The nanobody covers a patch on a cytochrome c domain-containing protein from Acidobacteriota, formed by two helical stretches and the loops beside them. The patch mixes aromatic and aliphatic side chains with charged groups and several asparagines. Every complex described here is a computer model, and every binding outcome is a prediction drawn from those models, not a measurement.

Target sequence, which may be one domain of the protein: MSIPRLALAVLLCGATLAAQPKKEPPPFGGDYPKYWLDVCARCHGVNGNGRDNAGSPLPDNGFDFTDSRKAGRKKDSDWVRITLEGKEKMPAFKGKLTPEQAQKMVTDIIRPFGARH

Starting nanobody: EVQLVESGGGQVETGGSLRLSCQASGSISSFNLVAWFRQRPGKEREFVATIFIRNDVKTYGSSVKGRFTISRDNAKSTVYLQMNSLKPEDTAVYYCYAYSRSGESWGQGTQVTVSS

Computed backbone of the complex, before any changes:
Amino acid sequence: MSIPRLALAVLLCGATLAAQPKKEPPPFGGDYPKYWLDVCARCHGVNGNGRDNAGSPLPDNGFDFTDSRKAGRKKDSDWVRITLEGKEKMPAFKGKLTPEQAQKMVTDIIRPFGARH
Amino acid sequence: EVQLVESGGGQVETGGSLRLSCQASGSISSFNLVAWFRQRPGKEREFVATIFIRNDVKTYGSSVKGRFTISRDNAKSTVYLQMNSLKPEDTAVYYCYAYSRSGESWGQGTQVTVSS
Repeated sequence: MSIPRLALAVLLCGATLAAQPKKEPPPFGGDYPKYWLDVCARCHGVNGNGRDNAGSPLPDNGFDFTDSRKAGRKKDSDWVRITLEGKEKMPAFKGKLTPEQAQKMVTDIIRPFGARH
Repeated sequence: EVQLVESGGGQVETGGSLRLSCQASGSISSFNLVAWFRQRPGKEREFVATIFIRNDVKTYGSSVKGRFTISRDNAKSTVYLQMNSLKPEDTAVYYCYAYSRSGESWGQGTQVTVSS
């Protein structure tokens, strides 16, 4: 006679995970600067430097696109891939942006942050 | 509440130039960005140019890059769109757009017509 006892089920249902925001990006509405501001800037900053308007680091801030040395080491295709597939805390945008739309976000919005005047 | 007033639209021949102005009702120095959009006949509204106010980064739609230049004058609370080498395909209503801490604002639009 065998009596298996106590598969220990850890009951942590009370964790405060219910307030976490959904990570799925919203659909693209065709407006690249607006999508940058409403969606991307929450982590990347309005100015592409990972900081808020007061200059403080944003939570989960990403790559500093204004650093021309670091930006110059990345191909546009690297940034398109990361945008579509996601990486770490950056959500995947495939299904919300087409590859062509992701390329246009990189070319028209993101890459210029690292271009010196 | 921010109000935007566009001016400088009109008719011009192919190869000509126009300068559009967008004057804000208050200081633009604290805005996040100012942009120009356009709606060509029978098309959806499309991005033309953006200036990010704090770092002066400028971006352009692929169809206008090299021909159009966005700039600003903080003292006049005004953003400009210099449009050179105009083509019939640039015929559209041009809209000024601003985003600030108080939200987004749109101008009423100004017509640009490029004749062949």

Residues are numbered sequentially along each chain, not by an antibody scheme. Each step makes one or more swaps in the nanobody and is compared with the baseline, the best design so far.

Step 1 swaps phenylalanine 52 to isoleucine in CDR2, and the variant comes out far behind in the prediction. In the starting design, Phe52 rests against the target's Trp36, Val46 and Phe113. With isoleucine, the model finds no reliable binding arrangement. The new side chain is still hydrophobic, so the likely loss is the broad, flat ring, which suits a site lined with other aromatics.

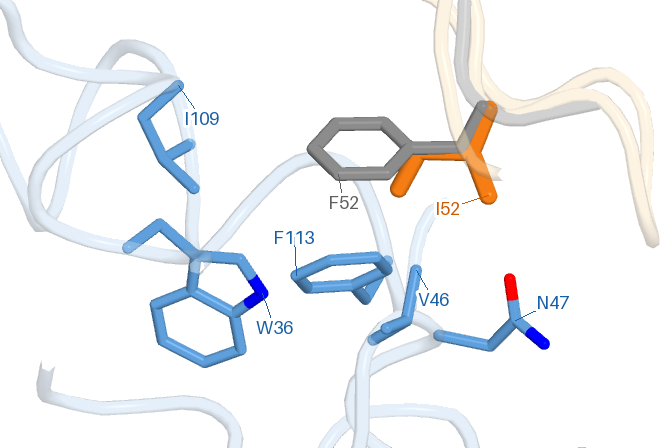
Phenylalanine 52 to isoleucine, overlaid on the baseline pose, with the old side chain gray, the new one orange and target residues, including Trp36, Val46 and Phe113, blue. In every panel, a dashed line is a polar contact in that particular model; some don't hold up in repeat predictions, and the text doesn't count them.

Step 2, threonine 50 to serine in CDR2, scores below the baseline. Thr50 touches the target's Pro33, whereas the serine variant cannot be placed with confidence. Serine keeps the hydroxyl and drops a methyl group, which may help by meeting the proline ring or supporting neighboring nanobody residues.

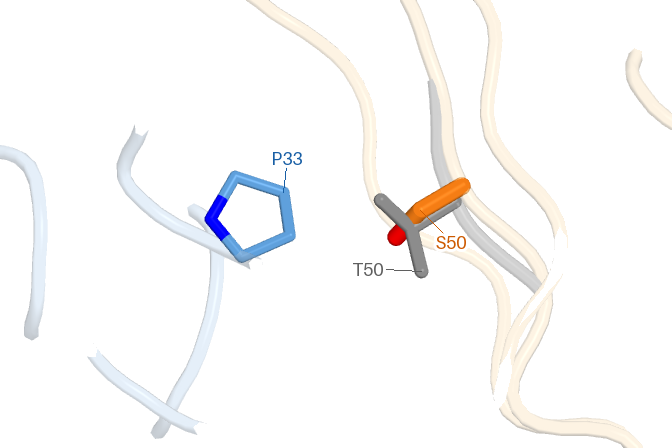
Threonine 50 to serine, beside the target's Pro33.

Step 3 combines phenylalanine 52 to valine with asparagine 55 to methionine, both in CDR2, and scores far below the baseline. The old residues touch the target's hydrophobic cluster and its Asn47, respectively, and the variant has no dependable pose. Losing the ring at 52 could be explanation enough, given step 1, so little can be said about methionine.

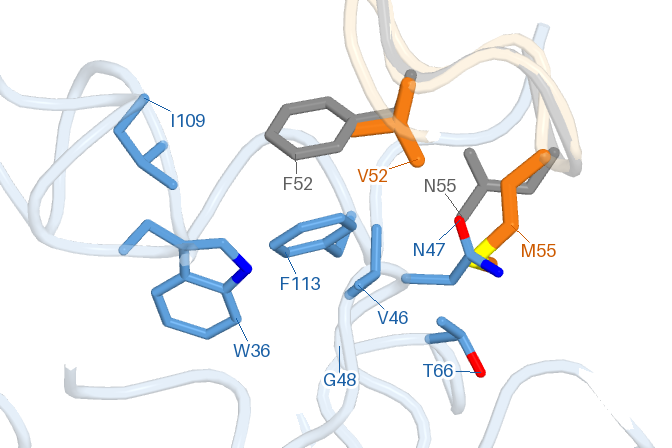
Phenylalanine 52 to valine and asparagine 55 to methionine, overlaid on the baseline pose near target Trp36, Val46, Asn47 and Phe113.

In step 4, asparagine 32 to aspartate in CDR1 and arginine 101 to glutamate in CDR3 together come out ahead in the prediction. Asn32 only grazes the target's Leu37, Val46 and Asn53, while Asp32 settles against Val46 and hydrogen-bonds to Asn53. Arg101 has no lasting contact, and Glu101 just reaches the same Asn53. The nanobody's Tyr97 also gains contact with the target's Lys34. Carboxylates are good acceptors for an asparagine's amide, which may explain the gain, though neither swap can be credited alone. Both carry forward into the new baseline.

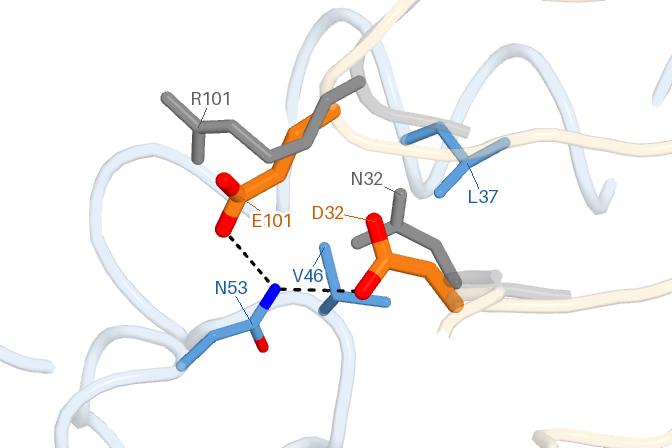
Asparagine 32 to aspartate and arginine 101 to glutamate, with target Leu37, Val46 and Asn53.

Step 5 changes valine 57 to glutamine and threonine 59 to arginine in CDR2, and the prediction puts it far behind. Val57 lies on the target's Pro112 and Phe113, while Thr59 touches Pro112 and hydrogen-bonds to the backbone of the target's Asp108. The variant's placement is uncertain. Two long polar side chains probably fit poorly where compact ones sit close to the helix.

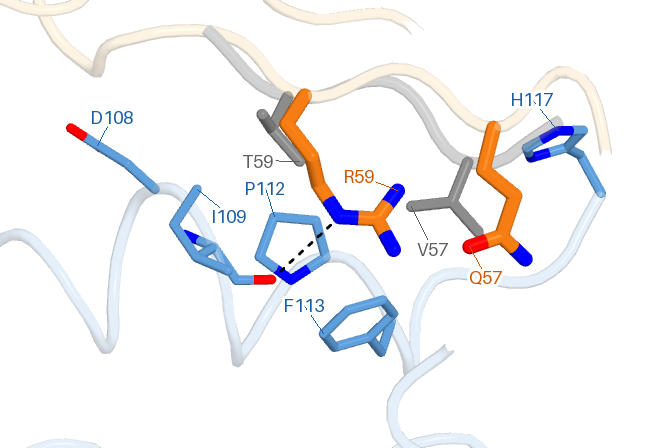
Valine 57 to glutamine and threonine 59 to arginine, near target Asp108, Ile109, Pro112 and Phe113.

Step 6, asparagine 55 to phenylalanine, scores above the baseline. Both residues lie against the target's Asn47, but the ring offers a wider face to that loop. The nanobody's Arg54 also recovers a hydrogen bond to the backbone of target Asn53, one that is present in the starting design. Fuller packing and a better seated CDR2 are plausible reasons for the gain. Phe55 joins Asp32 and Glu101 in the baseline, where Glu101 now hydrogen-bonds to Asn53 too.

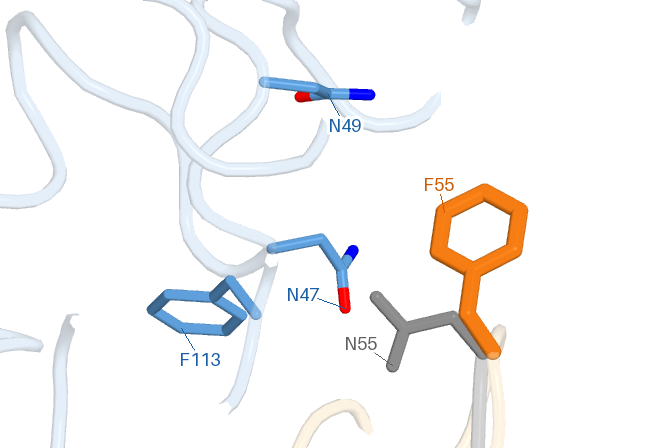
Asparagine 55 to phenylalanine, with target Asn47, Asn49 and Phe113.

Step 7 pairs phenylalanine 55 to leucine with tyrosine 97 to aspartate in CDR3, and comes out far behind in the prediction. Leucine still touches the target's Asn47. Asp97, however, gives up the tyrosine's contact with target Lys34 and sits near target Asp31, as the nanobody's Glu104 now does too. The nanobody's Leu33 and Tyr99 gain contacts, but its Phe47 leaves target Tyr32 and its Glu101 loses the bond to target Asn53. Repulsion between acids is a likely cost, although leucine may contribute.

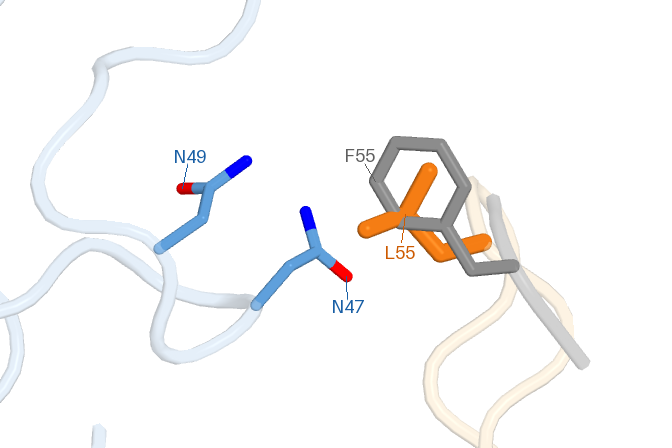
Phenylalanine 55 to leucine, beside target Asn47 and Asn49.

With leucine 33 to phenylalanine in CDR1 and tyrosine 99 to valine in CDR3, step 8 scores far below the baseline. Both positions touch the target's Leu37 before and after, and the nanobody's Phe33 and Thr50 add contacts with target Pro33. As in step 7, Phe47 and Glu101 lose their holds on the target's Tyr32 and Asn53. Moving bulk from one position to the other may shift the whole nanobody, even with the local contacts preserved.

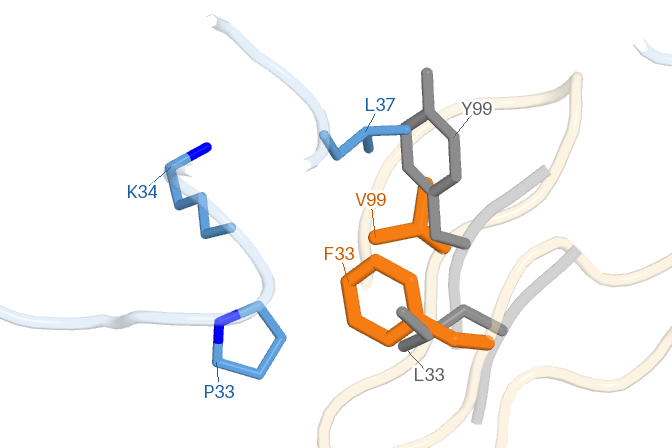
Leucine 33 to phenylalanine and tyrosine 99 to valine, with target Pro33, Lys34 and Leu37.

Step 9 takes arginine 54 to glycine in CDR2 and glutamate 101 to aspartate, and lands far behind in the prediction. Both old residues hydrogen-bond to the target's Asn53. Gly54 merely brushes target Asn47, and the shorter Asp101 makes no consistent contact. The nanobody's Phe55 and Thr50 pick up contacts, while its Phe47 and Tyr97 lose some. Both swaps shorten the reach toward Asn53, which probably weakens that edge of the interface.

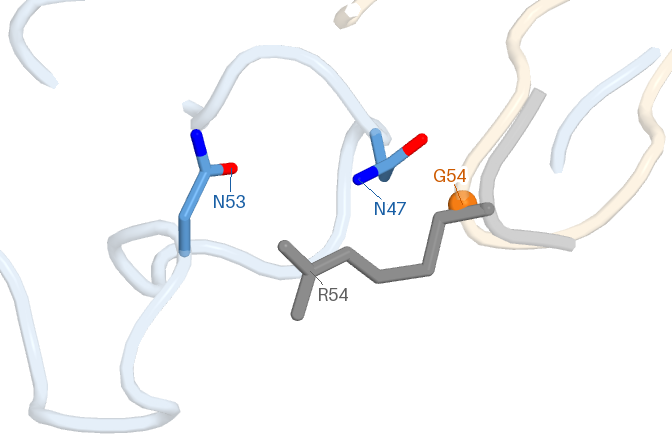
Arginine 54 to glycine, near target Asn47 and Asn53.

Step 10 makes the single swap arginine 54 to valine, which scores below the baseline. The backbone hydrogen bond to target Asn53 disappears, and valine only skims target Asn47. The nanobody's Asp32 also comes off target Val46. Arginine's length and hydrogen-bond donors appear to matter here, and valine offers neither.

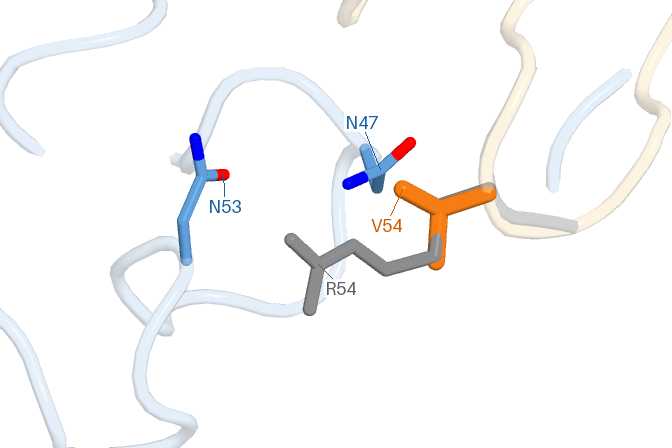
Arginine 54 to valine, near target Asn47 and Asn53.

In step 11, phenylalanine 52 to leucine comes out far behind in the prediction. The packing against target Trp36, Val46 and Phe113 gives way to a complex the model cannot settle. Leucine is often a mild substitute for phenylalanine, but here it fares like isoleucine, strengthening the inference that the site needs the ring's size and shape.

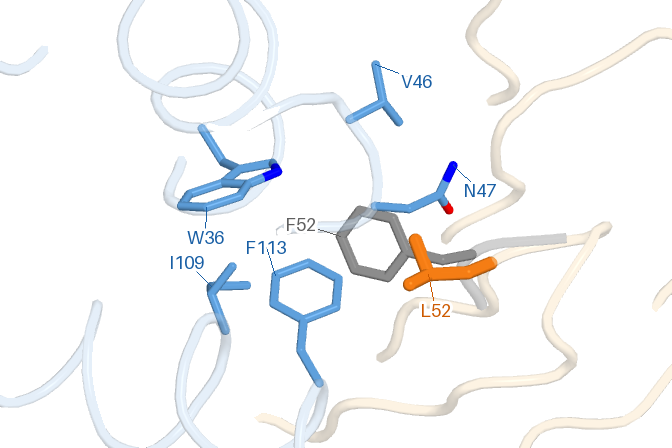
Phenylalanine 52 to leucine, overlaid on the baseline pose among target Trp36, Val46, Ile109 and Phe113.

Step 12 combines aspartate 32 to glycine with arginine 54 to serine, and scores far below the baseline. The old residues both hydrogen-bond to target Asn53, and Asp32 also touches target Val46. No convincing pose emerges without them. Glycine has no side chain and serine is short, so the pair probably leaves this target loop with too little support.

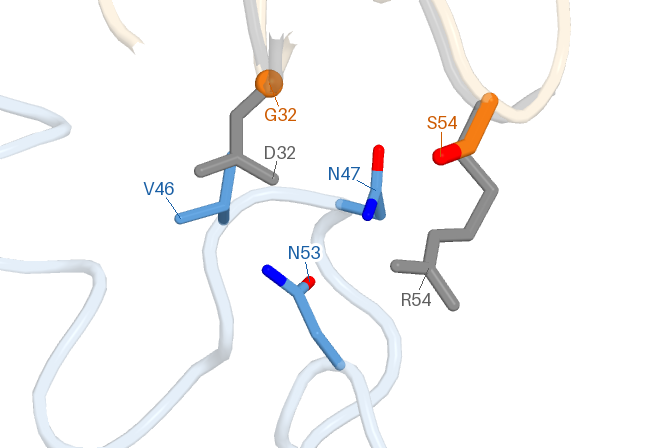
Aspartate 32 to glycine and arginine 54 to serine, overlaid on the baseline pose near target Val46, Asn47 and Asn53.

Valine 57 to arginine and tyrosine 97 to aspartate make up step 13, which the prediction places far behind. Arg57 keeps contact with target Phe113 and hydrogen-bonds to its backbone, but leaves Pro112. Asp97 again trades contact with target Lys34 for a place near target Asp31. The nanobody's Leu33 and Tyr99 gain contacts, but its Arg45 loses a salt bridge to Asp31, and its Glu101 loses the bond to target Asn53. The echo of step 7 casts suspicion on Asp97, though neither step isolates it.

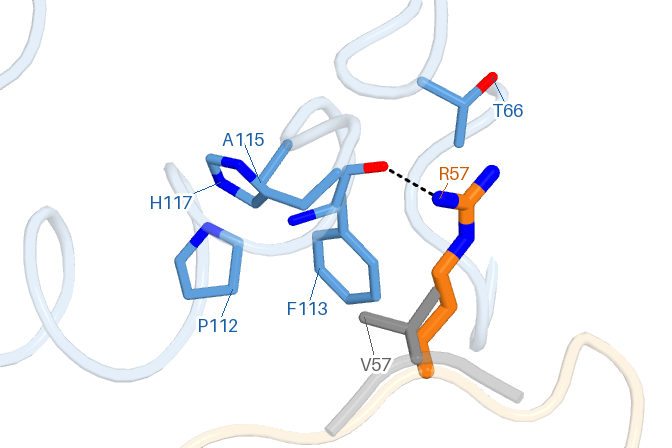
Valine 57 to arginine, with target Pro112, Phe113 and His117.

Step 14, arginine 54 to glutamate, scores far below the baseline. Glutamate hydrogen-bonds to target Asn47 in place of the backbone of Asn53, so one bond evidently does not substitute for another. The swap also puts a third acid on the side of the nanobody that holds Asp32 and Glu101, which could be why it costs more than valine.

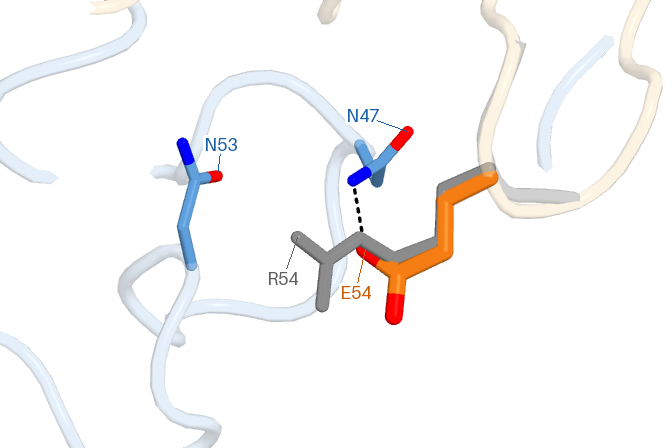
Arginine 54 to glutamate, near target Asn47 and Asn53.

Step 15 swaps leucine 33 to tyrosine and tyrosine 99 to asparagine, and comes out far behind in the prediction. The old pair covers the target's Leu37, while the new pair yields no trustworthy complex. As in step 8, position 33 grows and position 99 shrinks, which may spoil the fit. Asparagine is also a poor chemical partner for leucine.

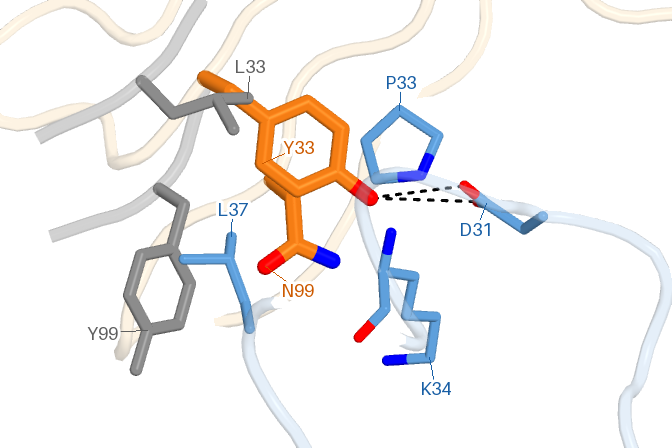
Leucine 33 to tyrosine and tyrosine 99 to asparagine, with target Asp31, Pro33, Lys34 and Leu37.

In step 16, valine 57 to methionine scores far below the baseline. Valine's packing on target Pro112 and Phe113 is replaced by an uncertain binding mode. Methionine is nonpolar too, so shape seems to be the issue. Like glutamine and arginine here, it is longer and more flexible than valine.

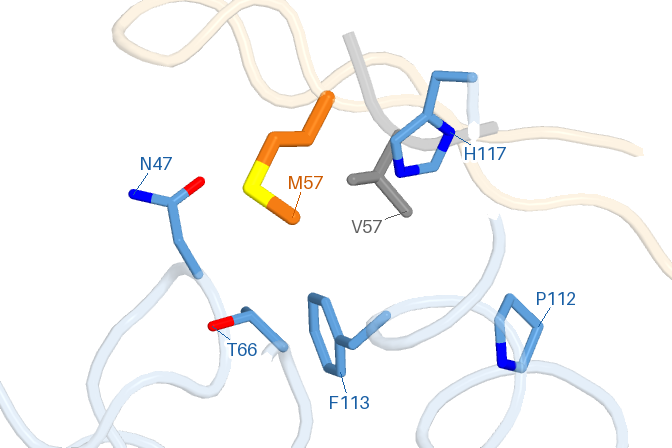
Valine 57 to methionine, near target Pro112, Phe113 and His117.

Step 17 joins phenylalanine 52 to leucine with phenylalanine 55 to tyrosine, and falls far behind in the prediction. The baseline rings meet the target's hydrophobic cluster and its Asn47, but the variant has no well-defined pose. Leu52 has this effect alone, so the step shows only that Tyr55 does not rescue it.

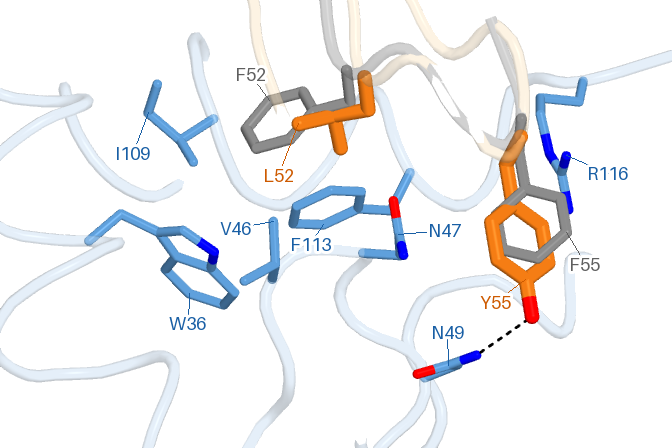
Phenylalanine 52 to leucine and phenylalanine 55 to tyrosine, overlaid on the baseline pose near target Trp36, Val46, Asn47 and Phe113.

Step 18, threonine 59 to histidine, scores far below the baseline. Histidine keeps the threonine's contacts with target Asp108 and Pro112, adds a backbone hydrogen bond to Ile109, and touches Ile109 and Phe113. However, the nanobody's Val57 loses target Pro112 and its Phe47 loses target Tyr32. The larger side chain appears to gain its contacts by displacing its neighbors.

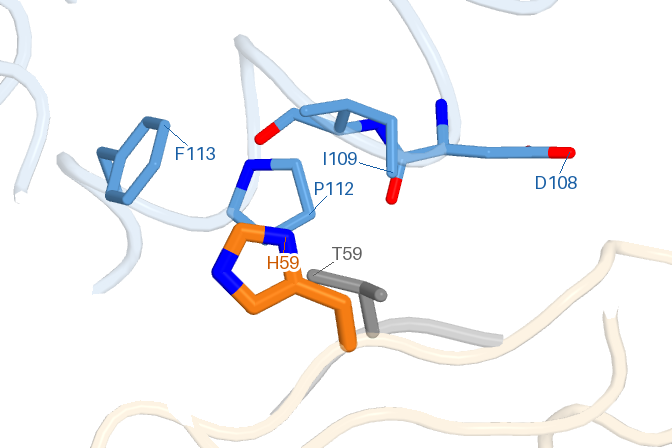
Threonine 59 to histidine, with target Asp108, Ile109, Pro112 and Phe113.

Step 19 pairs leucine 33 to isoleucine with aspartate 56 to serine in CDR2, and comes out behind in the prediction. Isoleucine still touches target Leu37. Asp56 has no persistent contact, and Ser56 only grazes target His117. These contacts do not explain the drop.

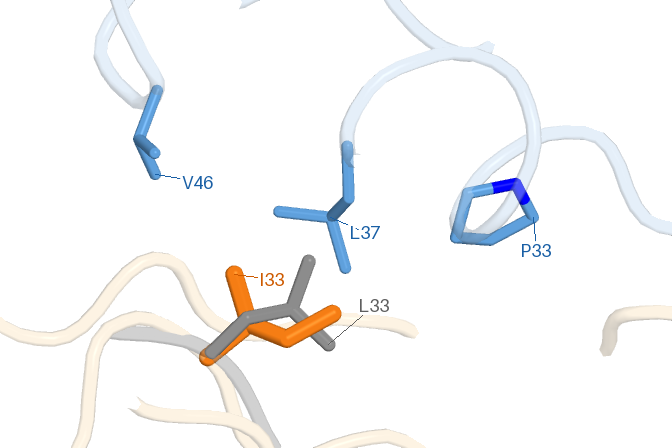
Leucine 33 to isoleucine, with target Pro33, Leu37 and Val46.

The best design overall is the baseline from step 6, carrying asparagine 32 to aspartate, asparagine 55 to phenylalanine and arginine 101 to glutamate. It comes out far ahead of the start in the prediction, with moderate confidence in its modeled interface.

Final nanobody: EVQLVESGGGQVETGGSLRLSCQASGSISSFDLVAWFRQRPGKEREFVATIFIRFDVKTYGSSVKGRFTISRDNAKSTVYLQMNSLKPEDTAVYYCYAYSESGESWGQGTQVTVSS

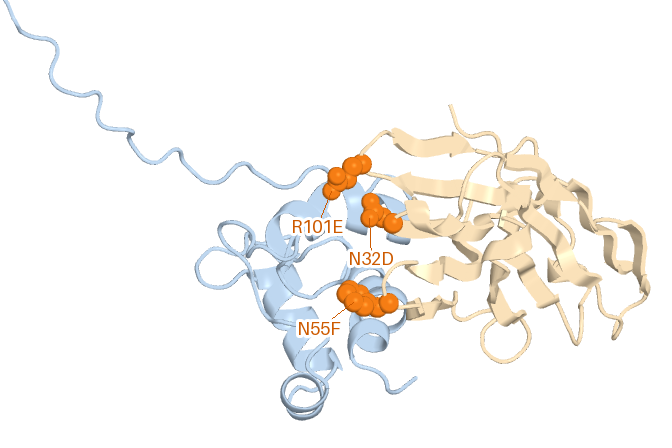
The whole final complex, with the target pale blue, the nanobody pale orange and side chains that differ from the start as orange spheres.

Against this target, the predictions favor a close-fitting hydrophobic center, with phenylalanine at nanobody position 52 against target Trp36, Val46 and Phe113. Beside it, they favor compact Val57 and Thr59 along the helix bearing Asp108 and Pro112, and a ring at 55 over the target's Asn47. Around the target's Asn53, they prefer hydrogen-bonding partners: a long arginine at 54, and Asp32 with Glu101, whose benefit is seen as a pair.

On the other helix, the favored design covers target Leu37 with Leu33 and Tyr99, and meets target Lys34 with Tyr97 and a salt bridge from Glu104. Its framework residues Phe37 and Phe47 lie against target Pro33, Arg45 pairs with target Asp31, and position 50 stays threonine. The predictions argue against aliphatic replacements at 52, longer or bulkier residues at 57 and 59, and short or acidic ones at 54. Less firmly, since the evidence comes from paired swaps, they discourage an acid at 97 near the target's Asp31 and a shift of bulk from position 99 to 33.